Design review: a minibinder against a DUF2461 domain-containing protein

The starting design is a helical minibinder of 67 residues that lays its N-terminal loop on a sheet of the target and rests its helices against the surrounding loops. The target is a DUF2461 domain-containing protein from Bacillota. All structures and binding changes described here are computed, and none is measured in the lab.

Target sequence: MFQGFSEGTIQFLQGLKENNNKAWFEANKPTYQNFVQEPLRELVDELGPFMLSIDALFEISPKKAISRINRDIRFSHDKSPYRSNMWISFKRQYLDWKAEPTYFFEIFPDFYRYGMGFYCTPRETMDKLREMIDEKKKDFQQIHHLYQSQNIFRIEGEKYKRILNANLTAELNEWYQRKEVYFVCNRNIDELLFEKELVPVLRDGFKILEPFYHYFLRLKK

Starting binder sequence: FIGESPEDRKDYREFMRKELRKLGFTDEEIEEIIDDPAMLHFLVETFHEMSDEEKKELRKFLRGYLR

Structure prediction before any mutation:
Amino acid sequence: MFQGFSEGTIQFLQGLKENNNKAWFEANKPTYQNFVQEPLRELVDELGPFMLSIDALFEISPKKAISRINRDIRFSHDKSPYRSNMWISFKRQYLDWKAEPTYFFEIFPDFYRYGMGFYCTPRETMDKLREMIDEKKKDFQQIHHLYQSQNIFRIEGEKYKRILNANLTAELNEWYQRKEVYFVCNRNIDELLFEKELVPVLRDGFKILEPFYHYFLRLKK
Amino acid sequence: FIGESPEDRKDYREFMRKELRKLGFTDEEIEEIIDDPAMLHFLVETFHEMSDEEKKELRKFLRGYLR
Repeated sequence: MFQGFSEGTIQFLQGLKENNNKAWFEANKPTYQNFVQEPLRELVDELGPFMLSIDALFEISPKKAISRINRDIRFSHDKSPYRSNMWISFKRQYLDWKAEPTYFFEIFPDFYRYGMGFYCTPRETMDKLREMIDEKKKDFQQIHHLYQSQNIFRIEGEKYKRILNANLTAELNEWYQRKEVYFVCNRNIDELLFEKELVPVLRDGFKILEPFYHYFLRLKK
Repeated sequence: FIGESPEDRKDYREFMRKELRKLGFTDEEIEEIIDDPAMLHFLVETFHEMSDEEKKELRKFLRGYLR
């Protein structure tokens, strides 16, 4: 049963970031297993049944939900073999899941975050979003109102440099100007991270995002 | 997004710019292709495994995308 992460979790991630090599990782592998992998598995087990209430098609097994620690360095200047951050994700199980909205929790050496968004937002999805804004569709207006009525999550994602529509408010351009989209709550390392109460906080946050999840899921069609 | 740093994305764009130029795309076409984070990610994951025949199909696919 999930009881919170620990200081050992943070110390391991910090140590991995500072000593990002195979020898250090292998020497500290029991710490990784006990303070990173096991709490993440417990967190998935605690959240999984609740996530099925949002979408019955979500994959909730720890093996599928938990990120791998290895980096793909084939094309990166930084040749560090490991990530110093780990995450869990809840998404539908099929080949192109990256192009559908996904819930996540992610822990870094110096902060953690949770939210919902696309791993790879299709251009078509963003074009449809812009079309709904241009046409003043009621469905988008409702989602925009819901976003403005909460203060936990913020929309993020890379934006176009050029202005796509000079006639929109700054608030609408936070949606319109994006190449990709996700909703995220960023938190500094705090006592909540080390407490079992992280679970209900995550559930409440993910529930707030449910209308956005379904909106974007429908939008991609 | 998850698992990708801003520095990684920059490196991916540099790599794909070179490879797309070899495939005969103009600089303007290349910048439009790699400016799309989703397209960039797709290309980086798949390009190194492509045969010459698959690269021909990729060229056709990207021409459609640019429309």

Binder F1 and I2 cover an aromatic patch formed by target W87, F104, F118, Y119 and Y182. Helix 1 follows the target loop from R71 to H77, with binder Y12 and F15 against target F75. The end of helix 2 and the start of helix 3 meet target C120, R123, K179 and E180, while binder Y65 reaches R123 from helix 4. Each mutant is made from the running best and compared with it, beginning with this design.

1. Predicted affinity for the target after D to W at position 35 and A to T at position 38 is greatly reduced. Binder D35, in helix 2, normally forms a salt bridge with target K179, and A38, in helix 3, rests on target C120. The mutant cannot be placed reliably, so its contacts offer no explanation.

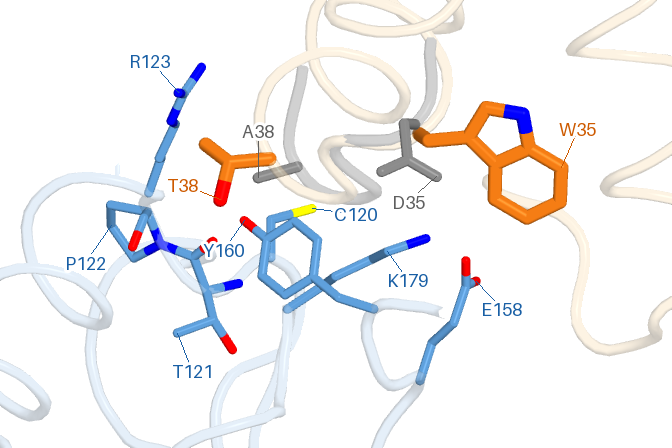
D to W at position 35 and A to T at position 38, overlaid on the earlier pose, with old side chains gray, new ones orange and target residues, including C120 and K179, blue. Here and below, any dashes link polar atoms that lie close in one sampled model; the text goes by what most predictions agree on, which may be fewer bonds.

2. Following D to L at position 35 and P to R at position 37, the modelled complex shows severely impaired binding. No dependable pose emerges. Leucine cannot keep the salt bridge to target K179, and arginine may fit poorly where the proline of helix 3 lies against target K179 and E180.

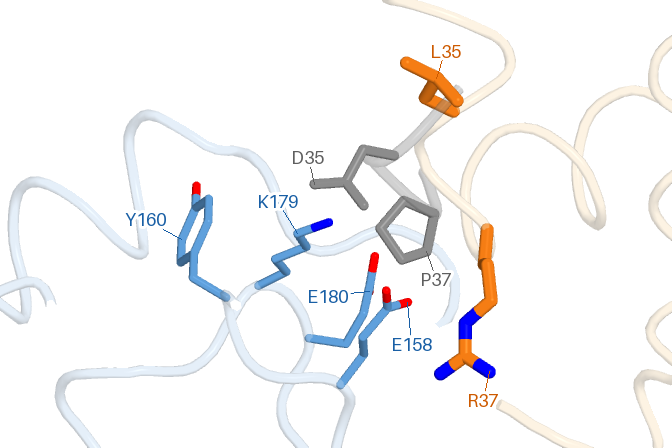
D to L at position 35 and P to R at position 37, near target K179 and E180.

3. Predicted engagement by the mutant with I to F at position 2 and H to Q at position 41 wanes sharply. F2 keeps the isoleucine's partners and adds target T102, while Q41 in helix 3 keeps target C120 but leaves Y119. Binder R9 also loses its salt bridge to target E158. These losses may contribute, though neither mutation is isolated.

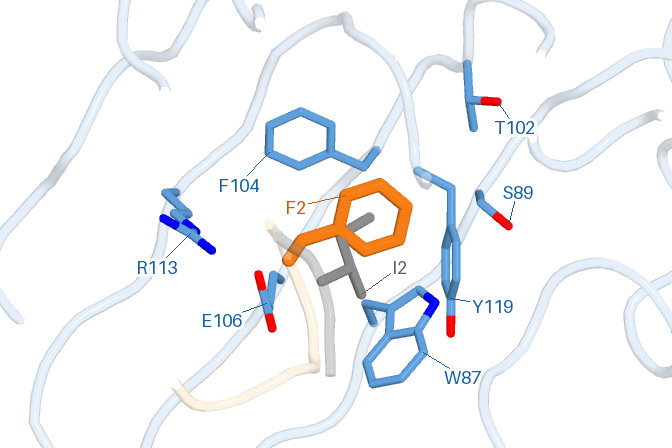
I to F at position 2, among target W87, T102, F104 and Y119.

4. Computed affinity after F to M at position 1 and D to I at position 11 is reduced. M1 covers less of the aromatic patch, retaining target Y119 and making a backbone hydrogen bond to Y182. In helix 1, I11 gives up the hydrogen bond to the target H77 backbone, and binder D8 loses target R71 and S76, suggesting a looser polar hold on that loop.

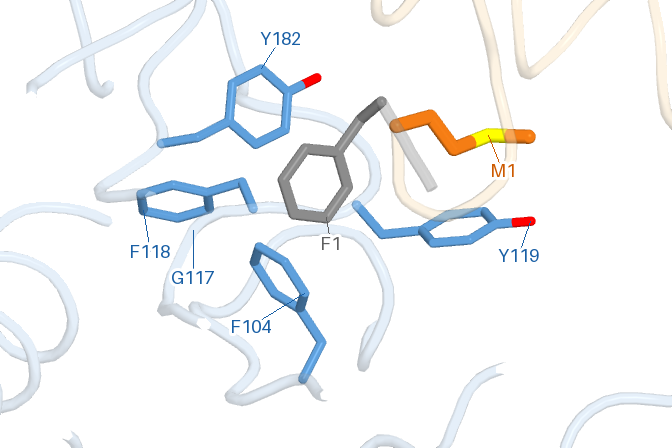
F to M at position 1, beside target F104, Y119 and Y182.

5. Following D to I at position 8 and D to E at position 35, predicted binding is impaired. D8 in helix 1 has a salt bridge to target R71 and a hydrogen bond to S76, whereas isoleucine only grazes S76. E35 shifts its salt bridge from target K179 to R162. The unreplaced polar contacts at position 8 are a plausible cost.

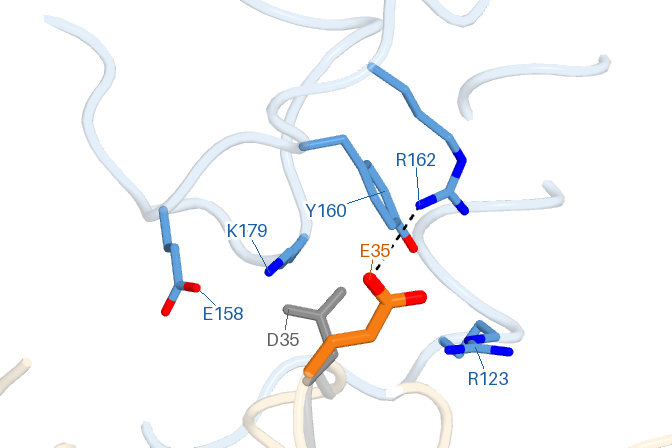
D to E at position 35, near target Y160, R162 and K179.

6. Modelled engagement with F to P at position 1 and Y to L at position 12 stays about the same, and the starting design remains the running best. P1 touches only target Y119, while L12 takes over the tyrosine's contact with target F75. Neither binder ring appears essential, at least in this combination.

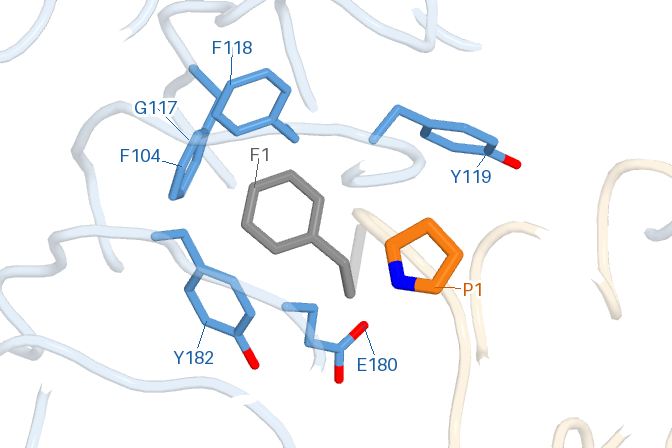
F to P at position 1, beside target F118, Y119 and Y182.

7. Expected affinity after D to T at position 8 and H to I at position 41 is reduced. I41 lies against target Y119 and C120 as the histidine does, but T8 makes no lasting contact. Losing the carboxylate that serves target R71 and S76 is the likelier cause.

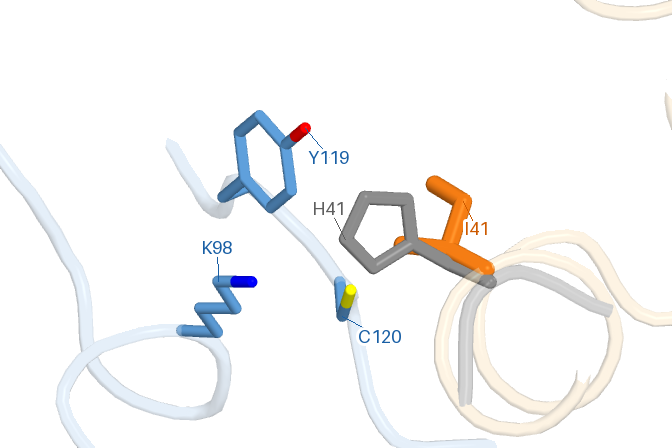
H to I at position 41, near target K98, Y119 and C120.

8. Following F to G at position 1 and E to Y at position 32, the complex shows improved predicted binding, and this mutant becomes the running best. G1 only brushes the aromatic patch. In helix 2, Y32 trades a salt bridge with target R123 for packing and a backbone hydrogen bond, and binder D36 now engages R123 too. Aromatic rings sit well against arginine, which may explain the gain, but glycine could also help.

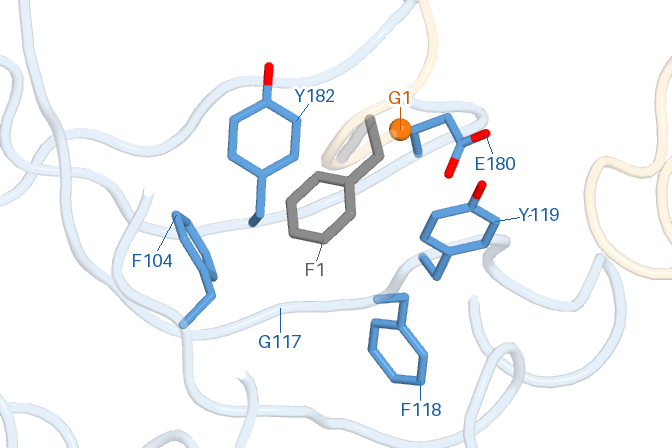
F to G at position 1, beside target F118, Y119 and E180.

9. Computed engagement with D to L at position 11 and Y to I at position 32 falls steeply, leaving no trustworthy pose. Leucine cannot supply the aspartate's hydrogen bonds to target H77, and isoleucine removes the ring beside target R123. Either loss could be responsible.

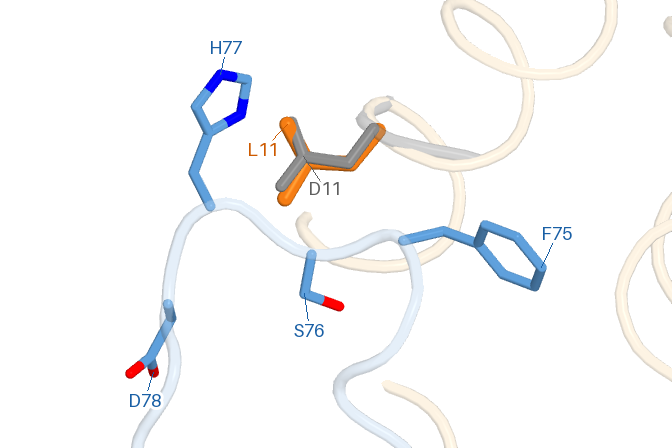
D to L at position 11, overlaid on the earlier pose beside target F75, S76 and H77.

10. Predicted affinity after D to Y at position 36 and P to E at position 37 is greatly reduced. In the running best, loop residue D36 hydrogen-bonds to the target R123 backbone, and P37 nestles among target C120, T121, K179 and E180. The mutant's placement is uncertain, so crowding, or repulsion from target E180, remains conjecture.

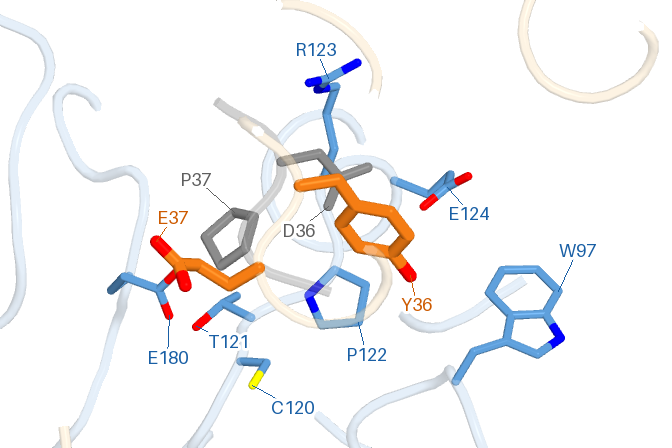
D to Y at position 36 and P to E at position 37, near target T121, R123 and E180.

11. Following D to E at position 8 and Y to W at position 65, modelled binding is impaired. E8 keeps the salt bridge to target R71 and adds one to R83, but loses the hydrogen bond to S76. W65 only skims target R123, to which the tyrosine hydrogen-bonds. Extra charge pairing apparently does not make up for these losses.

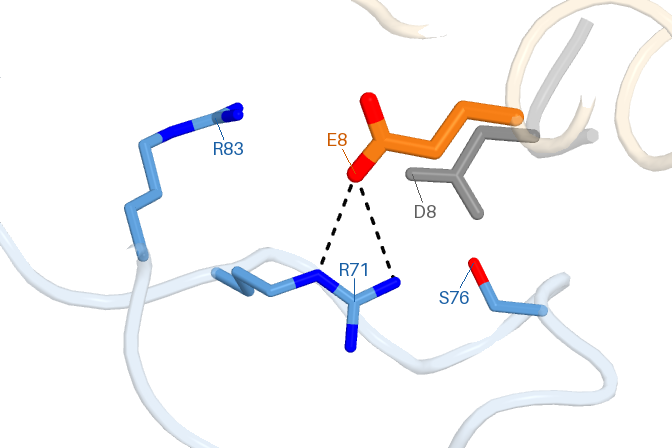
D to E at position 8, with target R71, S76 and R83.

12. Predicted engagement with D to L at position 35 and P to Q at position 37 wanes drastically. L35 forfeits the salt bridge to target K179, and Q37 keeps only target C120 among the proline's partners. Binder A38, M39 and F42 now meet target W97, suggesting that helix 3 settles differently without recovering what is lost.

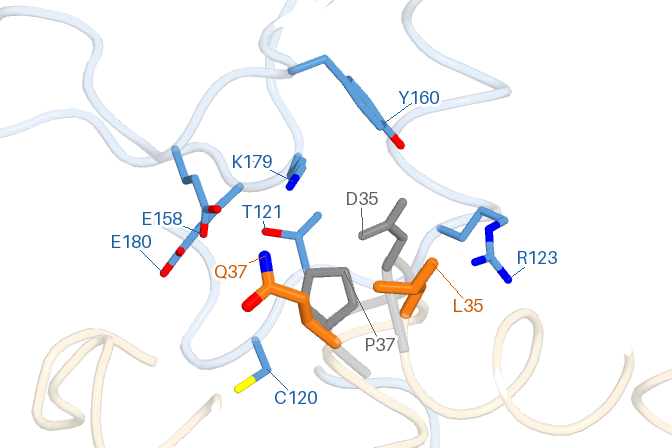
P to Q at position 37 and D to L at position 35, near target C120, R123 and K179.

13. Computed affinity after I to W at position 2 and V to G at position 44 is improved, and both mutations join the running best. W2 keeps target F104, F118 and Y119, extends to W87, S89, W97, T102 and Y182, and hydrogen-bonds to the G117 backbone. An indole offers both a broad face and a donor, which seems to suit this pocket. G44 in helix 3 has little contact left with target F75, so tryptophan is the likelier contributor, though it is not tested alone.

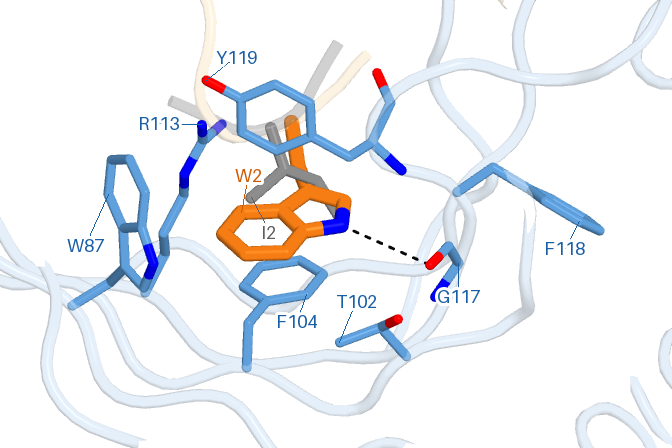
I to W at position 2, among target W87, F104, G117 and Y119.

14. Following R to H at position 13 and A to L at position 38, the complex is predicted to bind less well. H13 in helix 1 loses the arginine's salt bridge to target E158. L38 adds target A99 and C120 to the alanine's contact with P122, but binder W2 loses its hydrogen bond to target G117. The added bulk may be nudging the binder out of position.

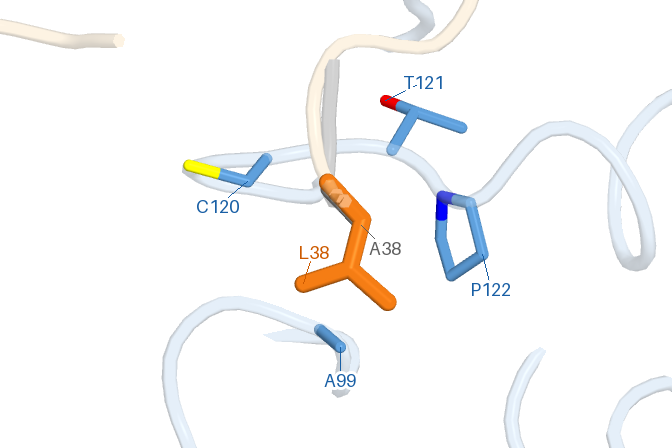
A to L at position 38, near target A99, C120 and P122.

15. Modelled engagement with G to M at position 1 and W to P at position 2 weakens. M1 occupies part of the aromatic pocket but lacks the glycine's backbone hydrogen bonds to target Y119 and E180. P2 covers less than tryptophan and cannot donate a hydrogen bond to target G117. Sharing the pocket this way appears a poor substitute for the indole.

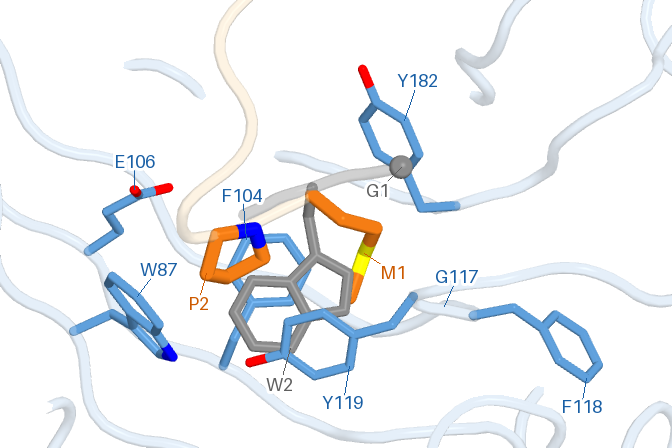
W to P at position 2 and G to M at position 1, with the old binder overlaid on the new pose near target W87, F104 and Y119.

16. Expected affinity after E to D at position 4 and D to N at position 8 is greatly reduced. The shorter D4, in the N-terminal loop, nearly loses touch with target Y119. Neutral N8 keeps only a hydrogen bond to target R71, without the salt bridge or the bond to S76. Both reach and charge may matter, although these modest contact changes do not fully explain so large a drop.

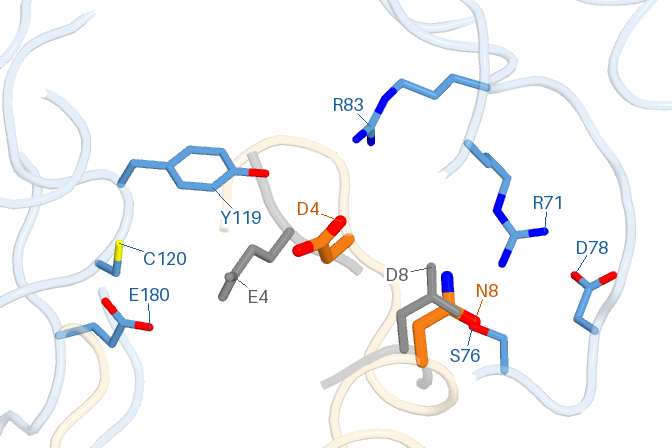
E to D at position 4 and D to N at position 8, near target R71, S76 and Y119.

17. Following R to M at position 13 and D to A at position 36, computed binding is severely impaired. M13 loses the salt bridge to target E158, and A36 still touches target R123 but cannot replace the aspartate's bond to its backbone. Binder W2 also loses its bond to target G117, so these polar anchors may help seat the N-terminal loop.

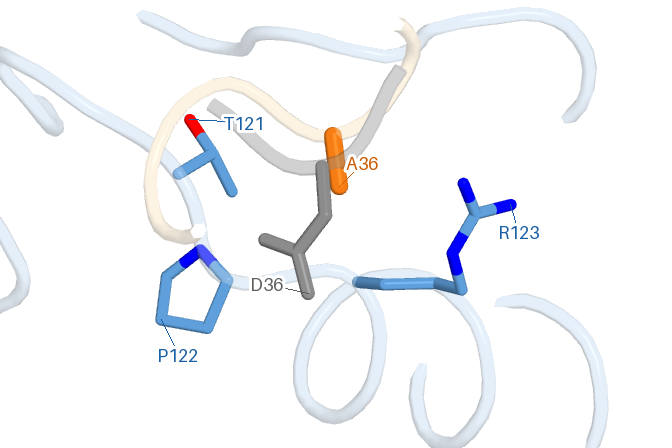
D to A at position 36, beside target T121, P122 and R123.

18. Predicted engagement with Y to K at position 12 and P to G at position 37 intensifies, making this mutant the running best. K12 lies against target F75 as the tyrosine does, presumably through its aliphatic stem. G37 exchanges the proline's packing for a backbone-to-backbone hydrogen bond with target T121. Glycine supplies the amide hydrogen that proline lacks, without the bulk of arginine, glutamate or glutamine. That may explain the gain, though a contribution from K12 cannot be excluded.

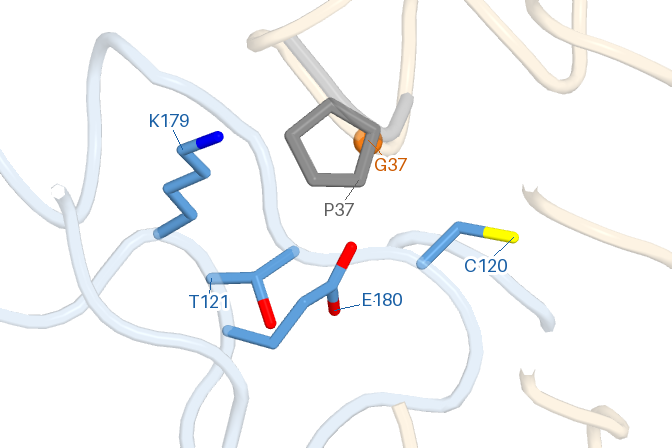
P to G at position 37, with target C120, T121, K179 and E180.

The best design overall is mutant 18, which carries G1, W2, K12, Y32, G37 and G44. It is predicted to bind far better than the starting design, and its interface is modelled with confidence.

Final binder sequence: GWGESPEDRKDKREFMRKELRKLGFTDEEIEYIIDDGAMLHFLGETFHEMSDEEKKELRKFLRGYLR

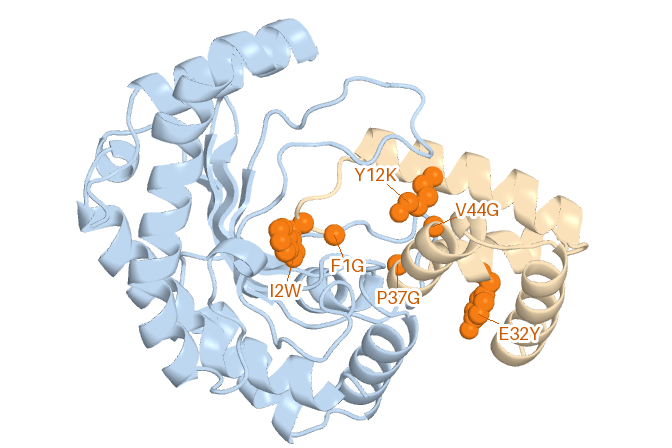
The whole final complex, with the target pale blue, the binder pale orange and side chains that differ from the start as orange spheres.

Because the mutations come in pairs, preferences at single positions are inferences. The predictions favor tryptophan at binder position 2, filling the aromatic pocket and bonding to target G117, with glycine before it bonding through its backbone to target Y119 and E180. Along helix 1 they favor aspartate at 8 for target R71 and S76, aspartate at 11 for target H77, and arginine at 13 for target E158. Position 12 seems permissive, with tyrosine, leucine and lysine all able to lie against target F75.

Around the turn into helix 3, the predictions favor tyrosine at 32 and aspartate at 36 for target R123, aspartate at 35 for target K179, and glycine at 37 against the target T121 backbone. They argue against hydrophobic replacements for binder D35 or D36, long side chains at 37, and even conservative substitutes for D8. Added packing is best avoided when it costs these polar anchors.